Client: What surface of the target does the binder cover?

Consultant: A mostly helical face of 28280_t:CDS:1, a Gigasporaceae protein or one domain of it, where charged and hydrophobic side chains flank a short loop. The structures and binding outcomes here all come from computational prediction, not measurement.

Client: The target sequence is: MPKLLKQKCHLKKLESQKNKVQKIFKIITEFDHESLSKIHKILTDITNDTREEEMFQSIHEMPEPEKAKALLLFNSMRNPKGKHTNKIISPYLQKKALDFIKDPKNQIKKLKAENIELKSANRRLIRR

The starting antibody Fv is: VH: QVQLQESGPGLVKPSETLSLTCTVSGYSIGDFYKWNWIRQPFGKGLEWMGYISSLGRTNFNPSLKNRVTISRDTSKNQFSLKLSSVTAADTAVYYCARLEFLGRGDYWGQGTTVTVSS VL: DIQMTQSPSSLSASVGDRVTITCRASQDIDYYLNWYQQKPGKAPKLLIYYADNLQSGVPSRFSGSGSGTDYTFTISSLQPEDIATYFCQQSFRTPYTFGGGTKLEIK

Predicted starting complex, target first:
């Protein structure tokens, strides 16, 4: 059943993405709003032409403990293929982070609803 | 219907450690938001003491000169305050509070009075 | 640290009066200012958040305004149950700080 195996692989990928999104949201909530404004600007300014060195230089200008949180956040968003594609962070995670900064309560609701749906789909698939 | 409730001794001797626990119901302290301790001497203003985050990271008011420790027990949905080397100046009502993403204190405990006296 | 200077420290007014309380921050706090009501023996209750948003369940006679360093809290028509101490609080940067409070009494 190649179709069933492909569906199982897809669900595992979605669960991994959800775990990354939840982690990113929790890290974002730890910033002071002063520092969050800097994080928002860094996220907004990242383009396909942005180099990792430029992004991390902006982060290194931040004072501790906010710099450590920023390093954790951007390392969690890193695109593993970034040096091959010029997309240094995941565009999906970048959009999720920006949406969360804008409306965190709504994005938490959406994340919880999606987690419930994924758990249900995985349970149905495992029963097979 | 999130609820917070402070508990702990109301009397502490000078130089000892003040220890309080906040029990939270209706929301998991490991989910989101910041879990804070805030105190108020009688007839005076409020002083933010620090928080523990949903990831278990802490942030303390530097004015308390490293006398503050905040910890949590996620299995009991509780977070706790320790304030070492107390003096009469630490006599206050102590509140626990949830601060959501905009930093607004939307849920508070009722407060517990701690008196530091010989 | 961001200092919050609240004035007046006390205020006496009649039922039906318009009441105005101000907070000044020592630096720009970009609307991250909250207003609380505290009655004797009770915990603070959030009234206004992010400078001008009314918390759910709070009567519409309460309002907030301001920007930058200067913020204002208003009760449009004072009611007897509004006897309390009112506090502002900045949530822009830790340590979070509160104004010194305004004790409001009815004549």
């Amino acid at each position: 059943m190649p179709k069933l195996l492909k569906q199982k692989c897809h669900l595992k990928k979605l669960e991994s993405q959800k775990n990354k999104v939840q982690k990113i949201f929790k890290i974002i909530t730890e910033f002071d709003h002063e520092s969050l404004s800097k994080i928002h600007k860094i996220l907004t300014d990242i383009t396909n032409d942005t180099r990792e060195e430029e992004m991390f230089q902006s982060i290194h200008e931040m004072p501790e403990p906010e710099k450590a949180k920023a390093l954790l956040l951007f390392n969690s968003m890193r695109n593993p293929k970034g040096k091959h594609t010029n997309k240094i962070i995941s565009p999906y995670l970048q959009k999720k982070a920006l949406d969360f900064i804008k409306d965190p309560k709504n994005q938490i609701k959406k994340l919880k609803a999606e987690n419930i749906e994924l758990k249900s789909a995985n349970r149905r698939l495992i029963r097979r | 219907q999130v609820q917070l409730q402070e508990s702990g001794p109301g009397l502490v001797k000078p130089s000892e450690t003040l220890s309080l626990t906040c029990t939270v119901s209706g929301y998991s302290i490991g989910d989101f938001y910041k879990w804070n301790w805030i105190r108020q001497p009688f007839g005076k203003g409020l002083e933010w003491m620090g928080y523990i985050s949903s990831l278990g990271r802490t942030n303390f008011n530097p004015s308390l000169k490293n006398r503050v420790t905040i910890s949590r027990d996620t299995s009991k949905n509780q977070f706790s305050l320790k304030l070492s080397s107390v003096t009469a100046a630490d006599t206050a009502v102590y509140y626990c509070a949830r601060l959501e993403f905009l930093g607004r204190g939307d849920y508070w405990g009722q407060g517990t009075t701690v008196t530091v006296s010989s | 640290d961001i200092q919050m200077t609240q004035s007046p420290s006390s205020l006496s007014a009649s039922v039906g009066d318009r009441v105005t309380i101000t907070c000044r921050a020592s630096q720009d706090i970009d609307y991250y200012l909250n207003w609380y009501q505290q009655k004797p023996g009770k915990a603070p209750k959030l009234l206004i958040y992010y400078a001008d948003n009314l918390q759910s369940g709070v009567p519409s006679r309460f309002s907030g305004s301001g920007s930058g360093t200067d913020y204002t809290f208003t009760i449009s028509s004072l009611q007897p149950e509004d006897i309390a101490t009112y506090f502002c609080q900045q949530s822009f940067r830790t340590p979070y700080t509160f104004g010194g409070g305004t004790k409001l009494e009815i004549k």

How are residues named?

Consultant: Numbering is sequential along each chain. Binder residues carry VH or VL; all others belong to the target. Each round mutates the incumbent, the best design so far.

Client: The first round is VL F92→I, in CDR-L3. The phenylalanine packs against H33 and E34 and makes backbone hydrogen bonds with both. Is this a gain-of-binding mutation?

Consultant: No, the predicted loss is large, and no reliable pose emerges. Isoleucine branches close to the backbone, which may disturb those hydrogen bonds.

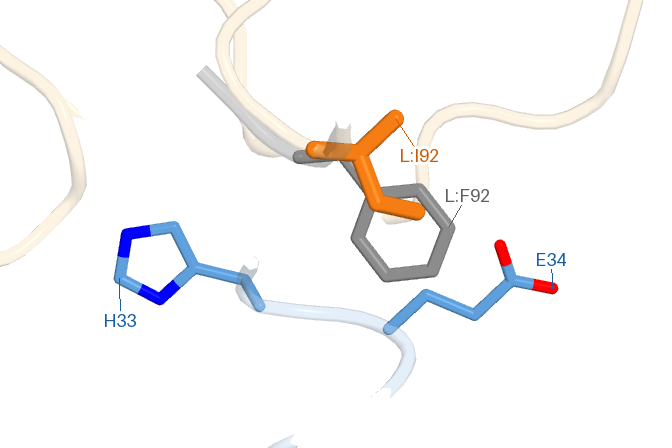
VL F92→I beside H33 and E34, with the old side chain gray, the new one orange and target residues blue. In every panel, a dashed line is a polar contact in that particular model; only those that persist from model to model count as bonds in the text.

Client: VH F32, in CDR-H1, rests against F25, K26 and I108. Does VH F32→M make the binder less effective?

Consultant: Yes, much less in the prediction, which finds no convincing placement. Methionine is hydrophobic, but its flexible chain probably cannot replace a flat ring.

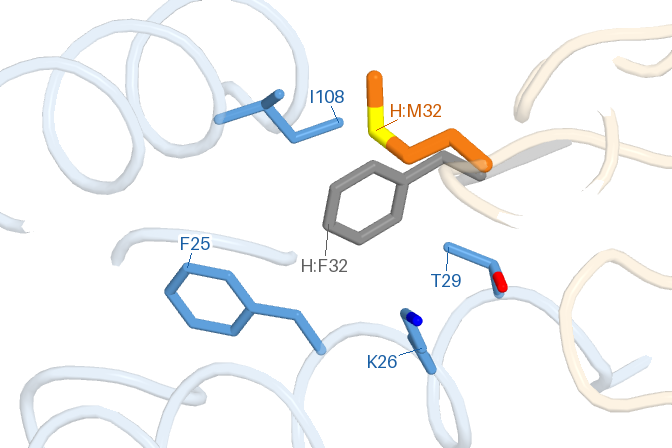
VH F32→M laid onto the earlier pose, with F25, K26, T29 and I108.

Client: How does VH F32→I, replacing that same ring, compare with the incumbent in affinity?

Consultant: It is predicted to fall far short, again without a dependable pose. Hydrophobicity alone seems insufficient on this patch.

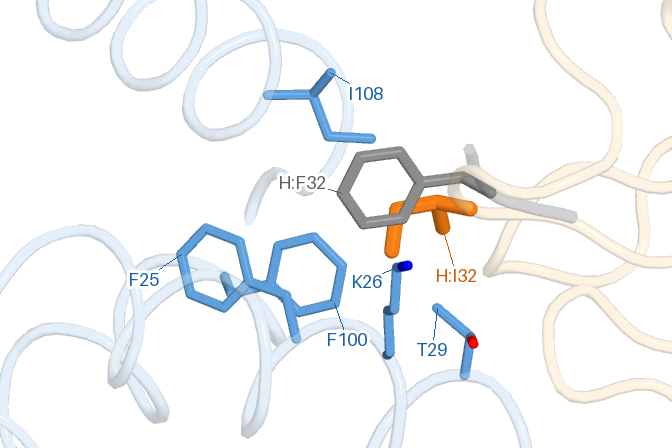
VH F32→I with F25, K26, T29, F100 and I108.

Client: Next door, VH Y33 has no steady target contact. Should VH Y33→W count as a gain?

Consultant: Yes, it gains predicted binding and becomes the incumbent. The larger ring reaches T29 and I108, plausibly filling space that tyrosine leaves open. VH K34 adds a hydrogen bond to the F31 backbone and VH L102 a backbone bond to H33, while VH F101 leaves T29 and F100.

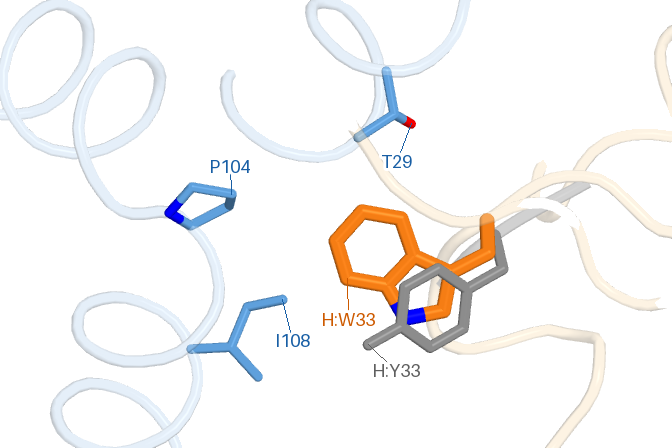
VH Y33→W with T29, P104 and I108.

Client: VH D31 forms a salt bridge with K112. Is the binder less effective with VH D31→L?

Consultant: Yes, modelled binding weakens. Leucine only grazes Q22, K26 and K112, polar neighbours that probably suit a carboxylate better. The VH L102 bond to H33 also disappears, though VL Y32 gains one there.

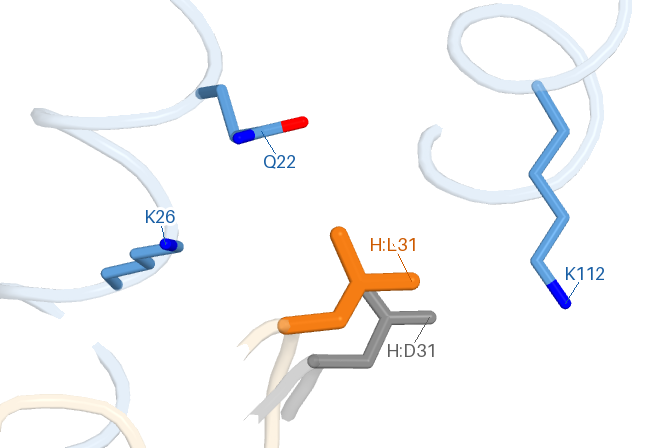
VH D31→L with Q22, K26 and K112.

Client: In CDR-H2, VH S53 hydrogen-bonds to E30. How does VH S53→R compare?

Consultant: It falls far below the incumbent in predicted affinity and has no trustworthy pose. Arginine complements glutamate in charge, but likely cannot fit the serine's space.

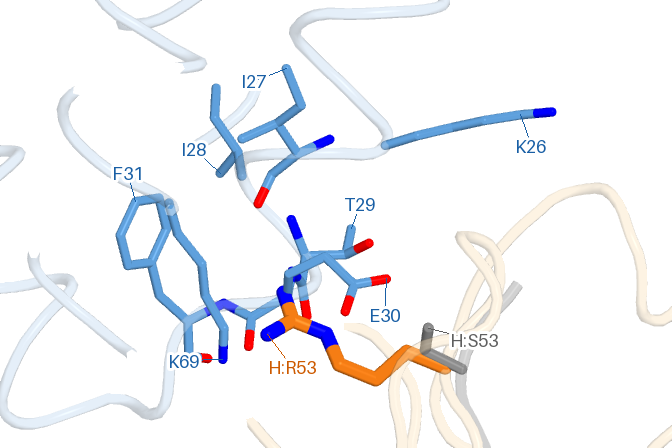
VH S53→R laid onto the earlier pose, with K26, T29, E30 and K69.

Client: VH K34 lies against E30 and bonds to the F31 backbone. Does VH K34→Y gain binding?

Consultant: No, the model predicts a heavy loss and cannot settle on a pose. A rigid, neutral ring is presumably a poor substitute for a slender amine among backbone carbonyls and beside an acid.

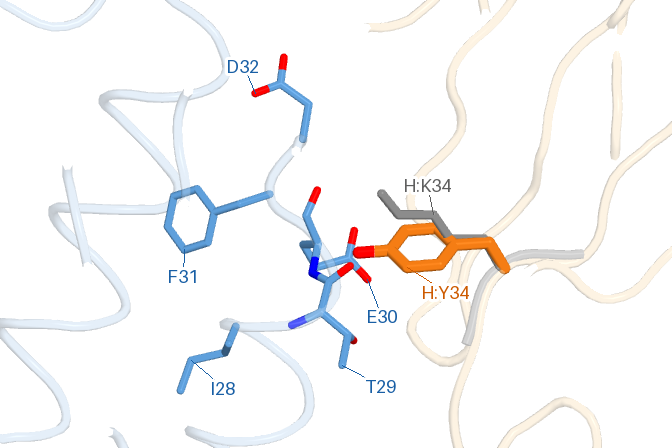
VH K34→Y laid onto the earlier pose, with T29, E30, F31 and D32.

Client: Now VH N59→R comes with VL F92→W. The asparagine, in CDR-H2, has no steady contact; the phenylalanine holds H33 and E34. Does the pair make the binder less effective?

Consultant: No, it is predicted to be more effective, and both mutations carry forward. VH R59 makes salt bridges with D32 and E66 and packs on P65, albeit near the like-charged K69. VL W92 retains the packing and backbone bonds. Either the added charge pairing or the broader ring could help, but their effects cannot be separated.

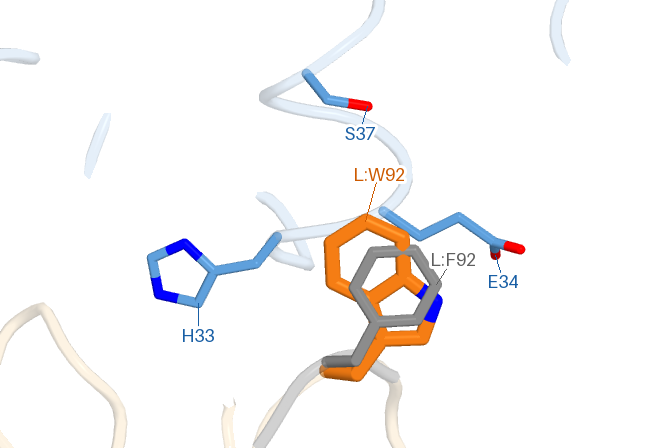
VL F92→W with H33, E34 and S37.

Client: VH S54 only brushes K26, and VL R93 has a salt bridge with E34. How does VH S54→D with VL R93→A compare?

Consultant: Its expected affinity is far below the incumbent's, with no credible pose. Alanine removes a charge pair and aspartate puts an acid near E30; either or both could be responsible.

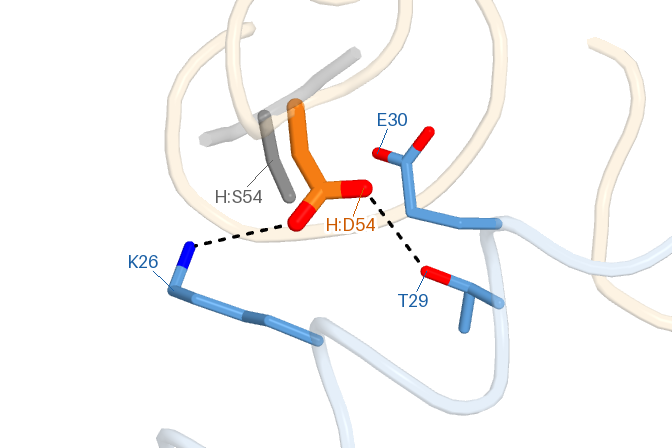
VH S54→D with K26, T29 and E30.

Client: VH S53 is bonded to E30 and packed against it. Is VH S53→N a gain?

Consultant: No, predicted binding drops sharply and the placement is uncertain. Asparagine can donate hydrogen bonds too, so this result and arginine's together suggest a tight limit on size.

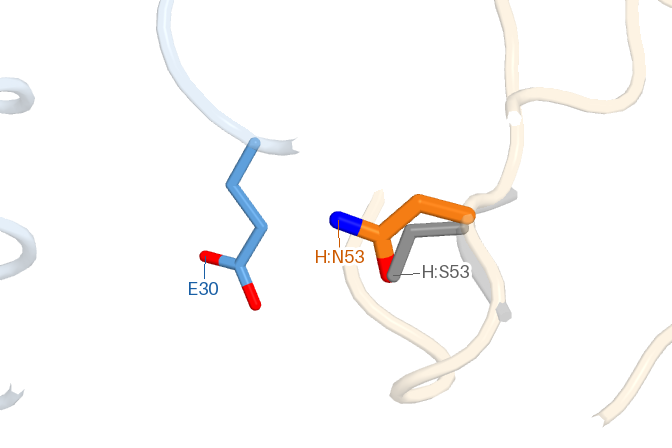
VH S53→N beside E30.

Client: VH R104, in CDR-H3, currently has no steady contact, though it lies near K105 in the starting design. Does VH R104→E reduce effectiveness?

Consultant: No, modelled binding improves, making this the incumbent. The glutamate packs against P104 and K105. No salt bridge appears, but an acid probably suits that lysine's surroundings better. VH W33 now reaches P104, and VH F101 trades P104 for F31, while VH R59 loses its bridge to D32.

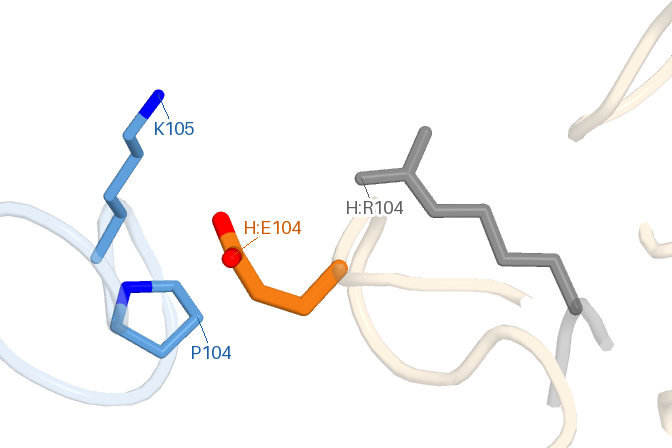
VH R104→E with P104 and K105, the old binder laid onto the new pose.

Client: How does VH E104→L compare, replacing the glutamate that now touches P104 and K105?

Consultant: It falls short of the incumbent in the prediction. Leucine makes no lasting contact, and several neighbouring shifts reverse. That suggests the acid itself contributes, beyond simply removing arginine.

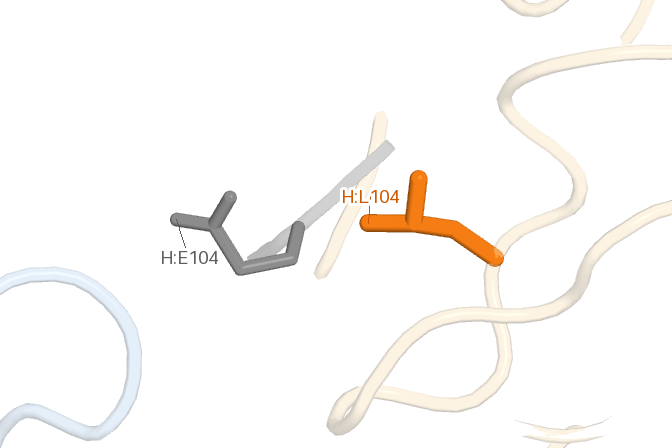
VH E104→L, the old binder laid onto the new pose, with no target residue close enough to draw.

Client: VH S54 skims K26 and T29, while VH F101 packs against T29, F31, D32, H33 and L36. Does VH S54→Y with VH F101→H gain binding?

Consultant: No, the computed loss is severe, with no well-defined pose. Tyrosine may crowd the serine's site, or histidine may be too small and polar for the phenylalanine's. Neither is tested alone.

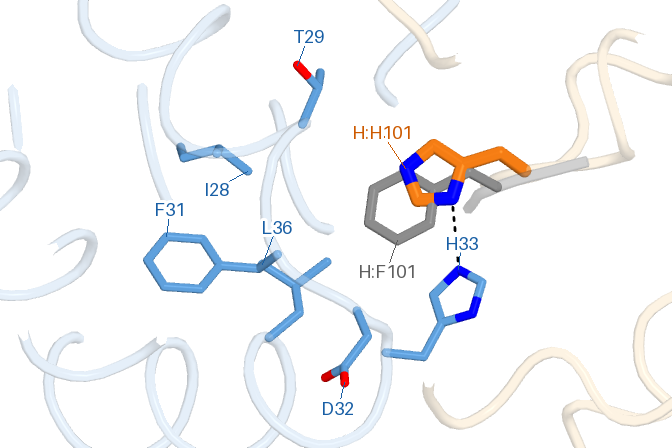
VH F101→H with I28, T29, F31, D32, H33 and L36.

Client: VL W92 covers H33, E34 and S37, with backbone bonds to the first two. Is VL W92→N less effective?

Consultant: No, it is predicted to be about equally effective, so tryptophan stays. Asparagine loses packing on H33 and S37 but keeps both backbone bonds and adds a bond to the E34 backbone. A ring appears dispensable; isoleucine's trouble may be its branched shape.

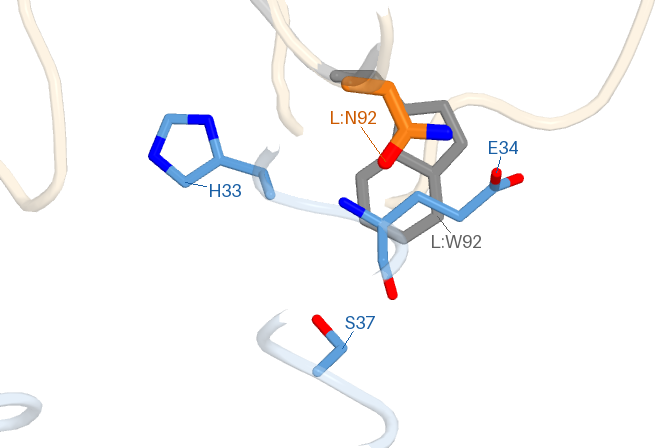
VL W92→N with H33, E34 and S37.

Client: VH F32 sits on F25, K26 and I108, and VH F101 on T29, F31, D32, H33 and L36. How does VH F32→Y with VH F101→Y compare?

Consultant: It closely matches the incumbent in predicted affinity and is not carried forward. VH Y32 keeps the same packing. VH Y101 bonds to the I28 and F31 backbones but lets go of D32 and L36, and the VH D31 bridge to K112 is lost. Both sites seem to accept tyrosine, although opposing effects could cancel.

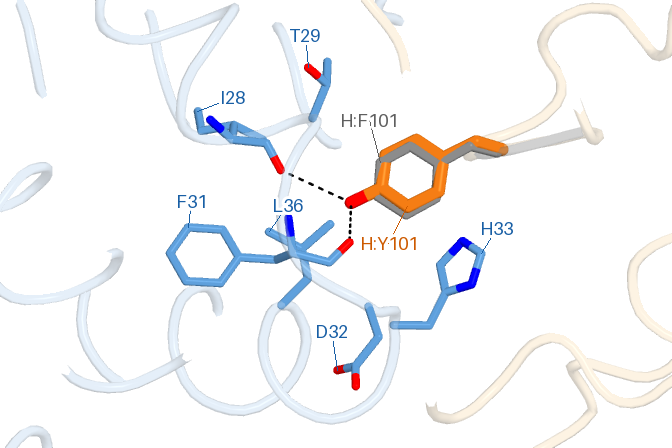
VH F101→Y with I28, T29, F31, D32, H33 and L36.

Client: VL S91, in CDR-L3, makes a backbone hydrogen bond to H33. Is VL S91→F a gain?

Consultant: No, it loses a great deal of predicted binding. The pose shifts and the new ring finds no steady contact. VH K34 loses its packing on E30, and VH F101 on F31 and D32. The added bulk probably disrupts how the loops sit together.

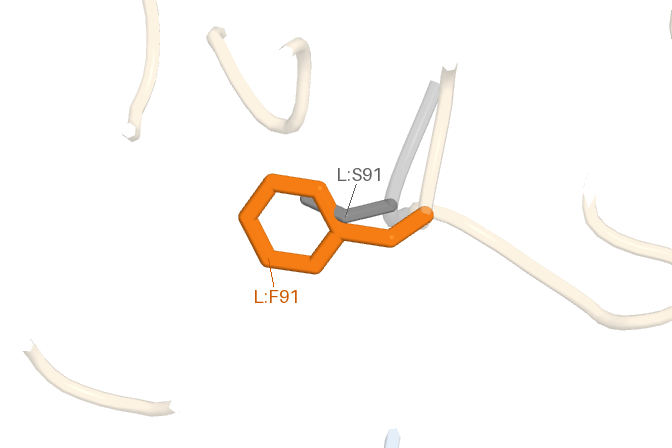
VL S91→F, the old binder laid onto the new pose, with no target residue close enough to draw.

Client: VH R59 touches P65, pairs with E66 and sits near K69. Does VH R59→Y make the binder less effective?

Consultant: No, the prediction is about level, and arginine stays. Tyrosine keeps P65, shedding both the salt bridge and the like-charge neighbour, which may offset each other. VL T94 gains a hydrogen bond to D32, and VH L55 loses its packing on E30.

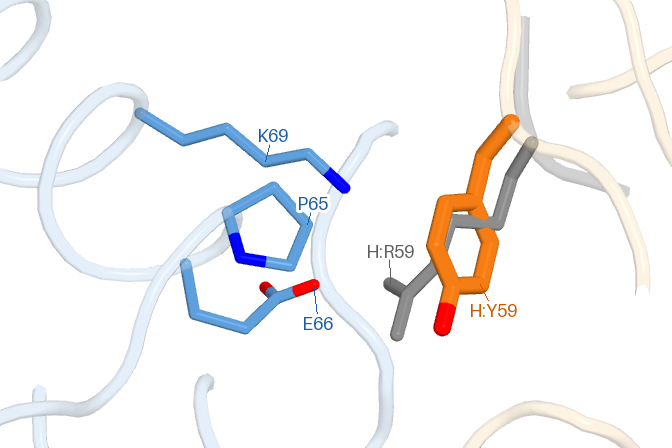
VH R59→Y with P65, E66 and K69.

Client: Which design is best overall?

Consultant: The one carrying VH Y33→W, VH N59→R, VH R104→E and VL F92→W. It is predicted to bind far better than the start, with a confidently modelled interface.

Its sequence is: VH: QVQLQESGPGLVKPSETLSLTCTVSGYSIGDFWKWNWIRQPFGKGLEWMGYISSLGRTRFNPSLKNRVTISRDTSKNQFSLKLSSVTAADTAVYYCARLEFLGEGDYWGQGTTVTVSS VL: DIQMTQSPSSLSASVGDRVTITCRASQDIDYYLNWYQQKPGKAPKLLIYYADNLQSGVPSRFSGSGSGTDYTFTISSLQPEDIATYFCQQSWRTPYTFGGGTKLEIK

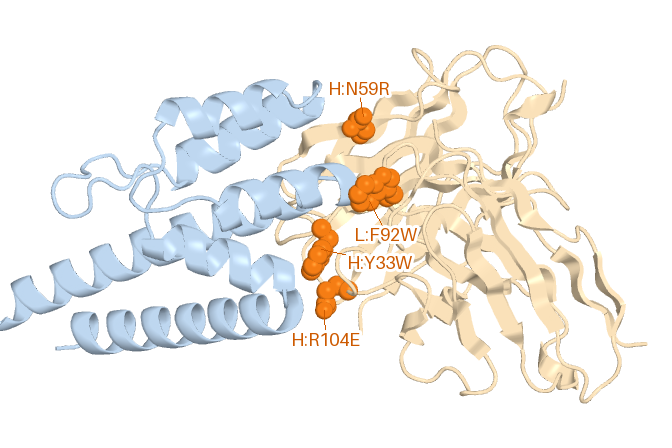
The final complex, with the target pale blue, the binder pale orange and side chains that differ from the start as orange spheres.

Client: What does this target want from a binder?

Consultant: The predictions favor aromatic packing around F25, T29 and I108, from phenylalanine or tyrosine at VH 32 and tryptophan at VH 33. They keep a similar six-membered ring at VH 101, against the F31 loop and H33, though that position only changes in paired mutations.

Around E30, they favor the small VH S53 and the slender, positive VH K34, with VH R57 supplying a salt bridge. Acids are preferred at VH 31 and VH 104, facing K112 and K105. At H33 and E34, they favor preserving the CDR-L3 backbone bonds, with serine at VL 91 and phenylalanine, tryptophan or asparagine at VL 92. VH 59 accepts arginine or tyrosine against P65.

They argue against added bulk at VH 53 or VL 91, tyrosine at VH 34, methionine or isoleucine at VH 32, isoleucine at VL 92, and leucine in place of either acid.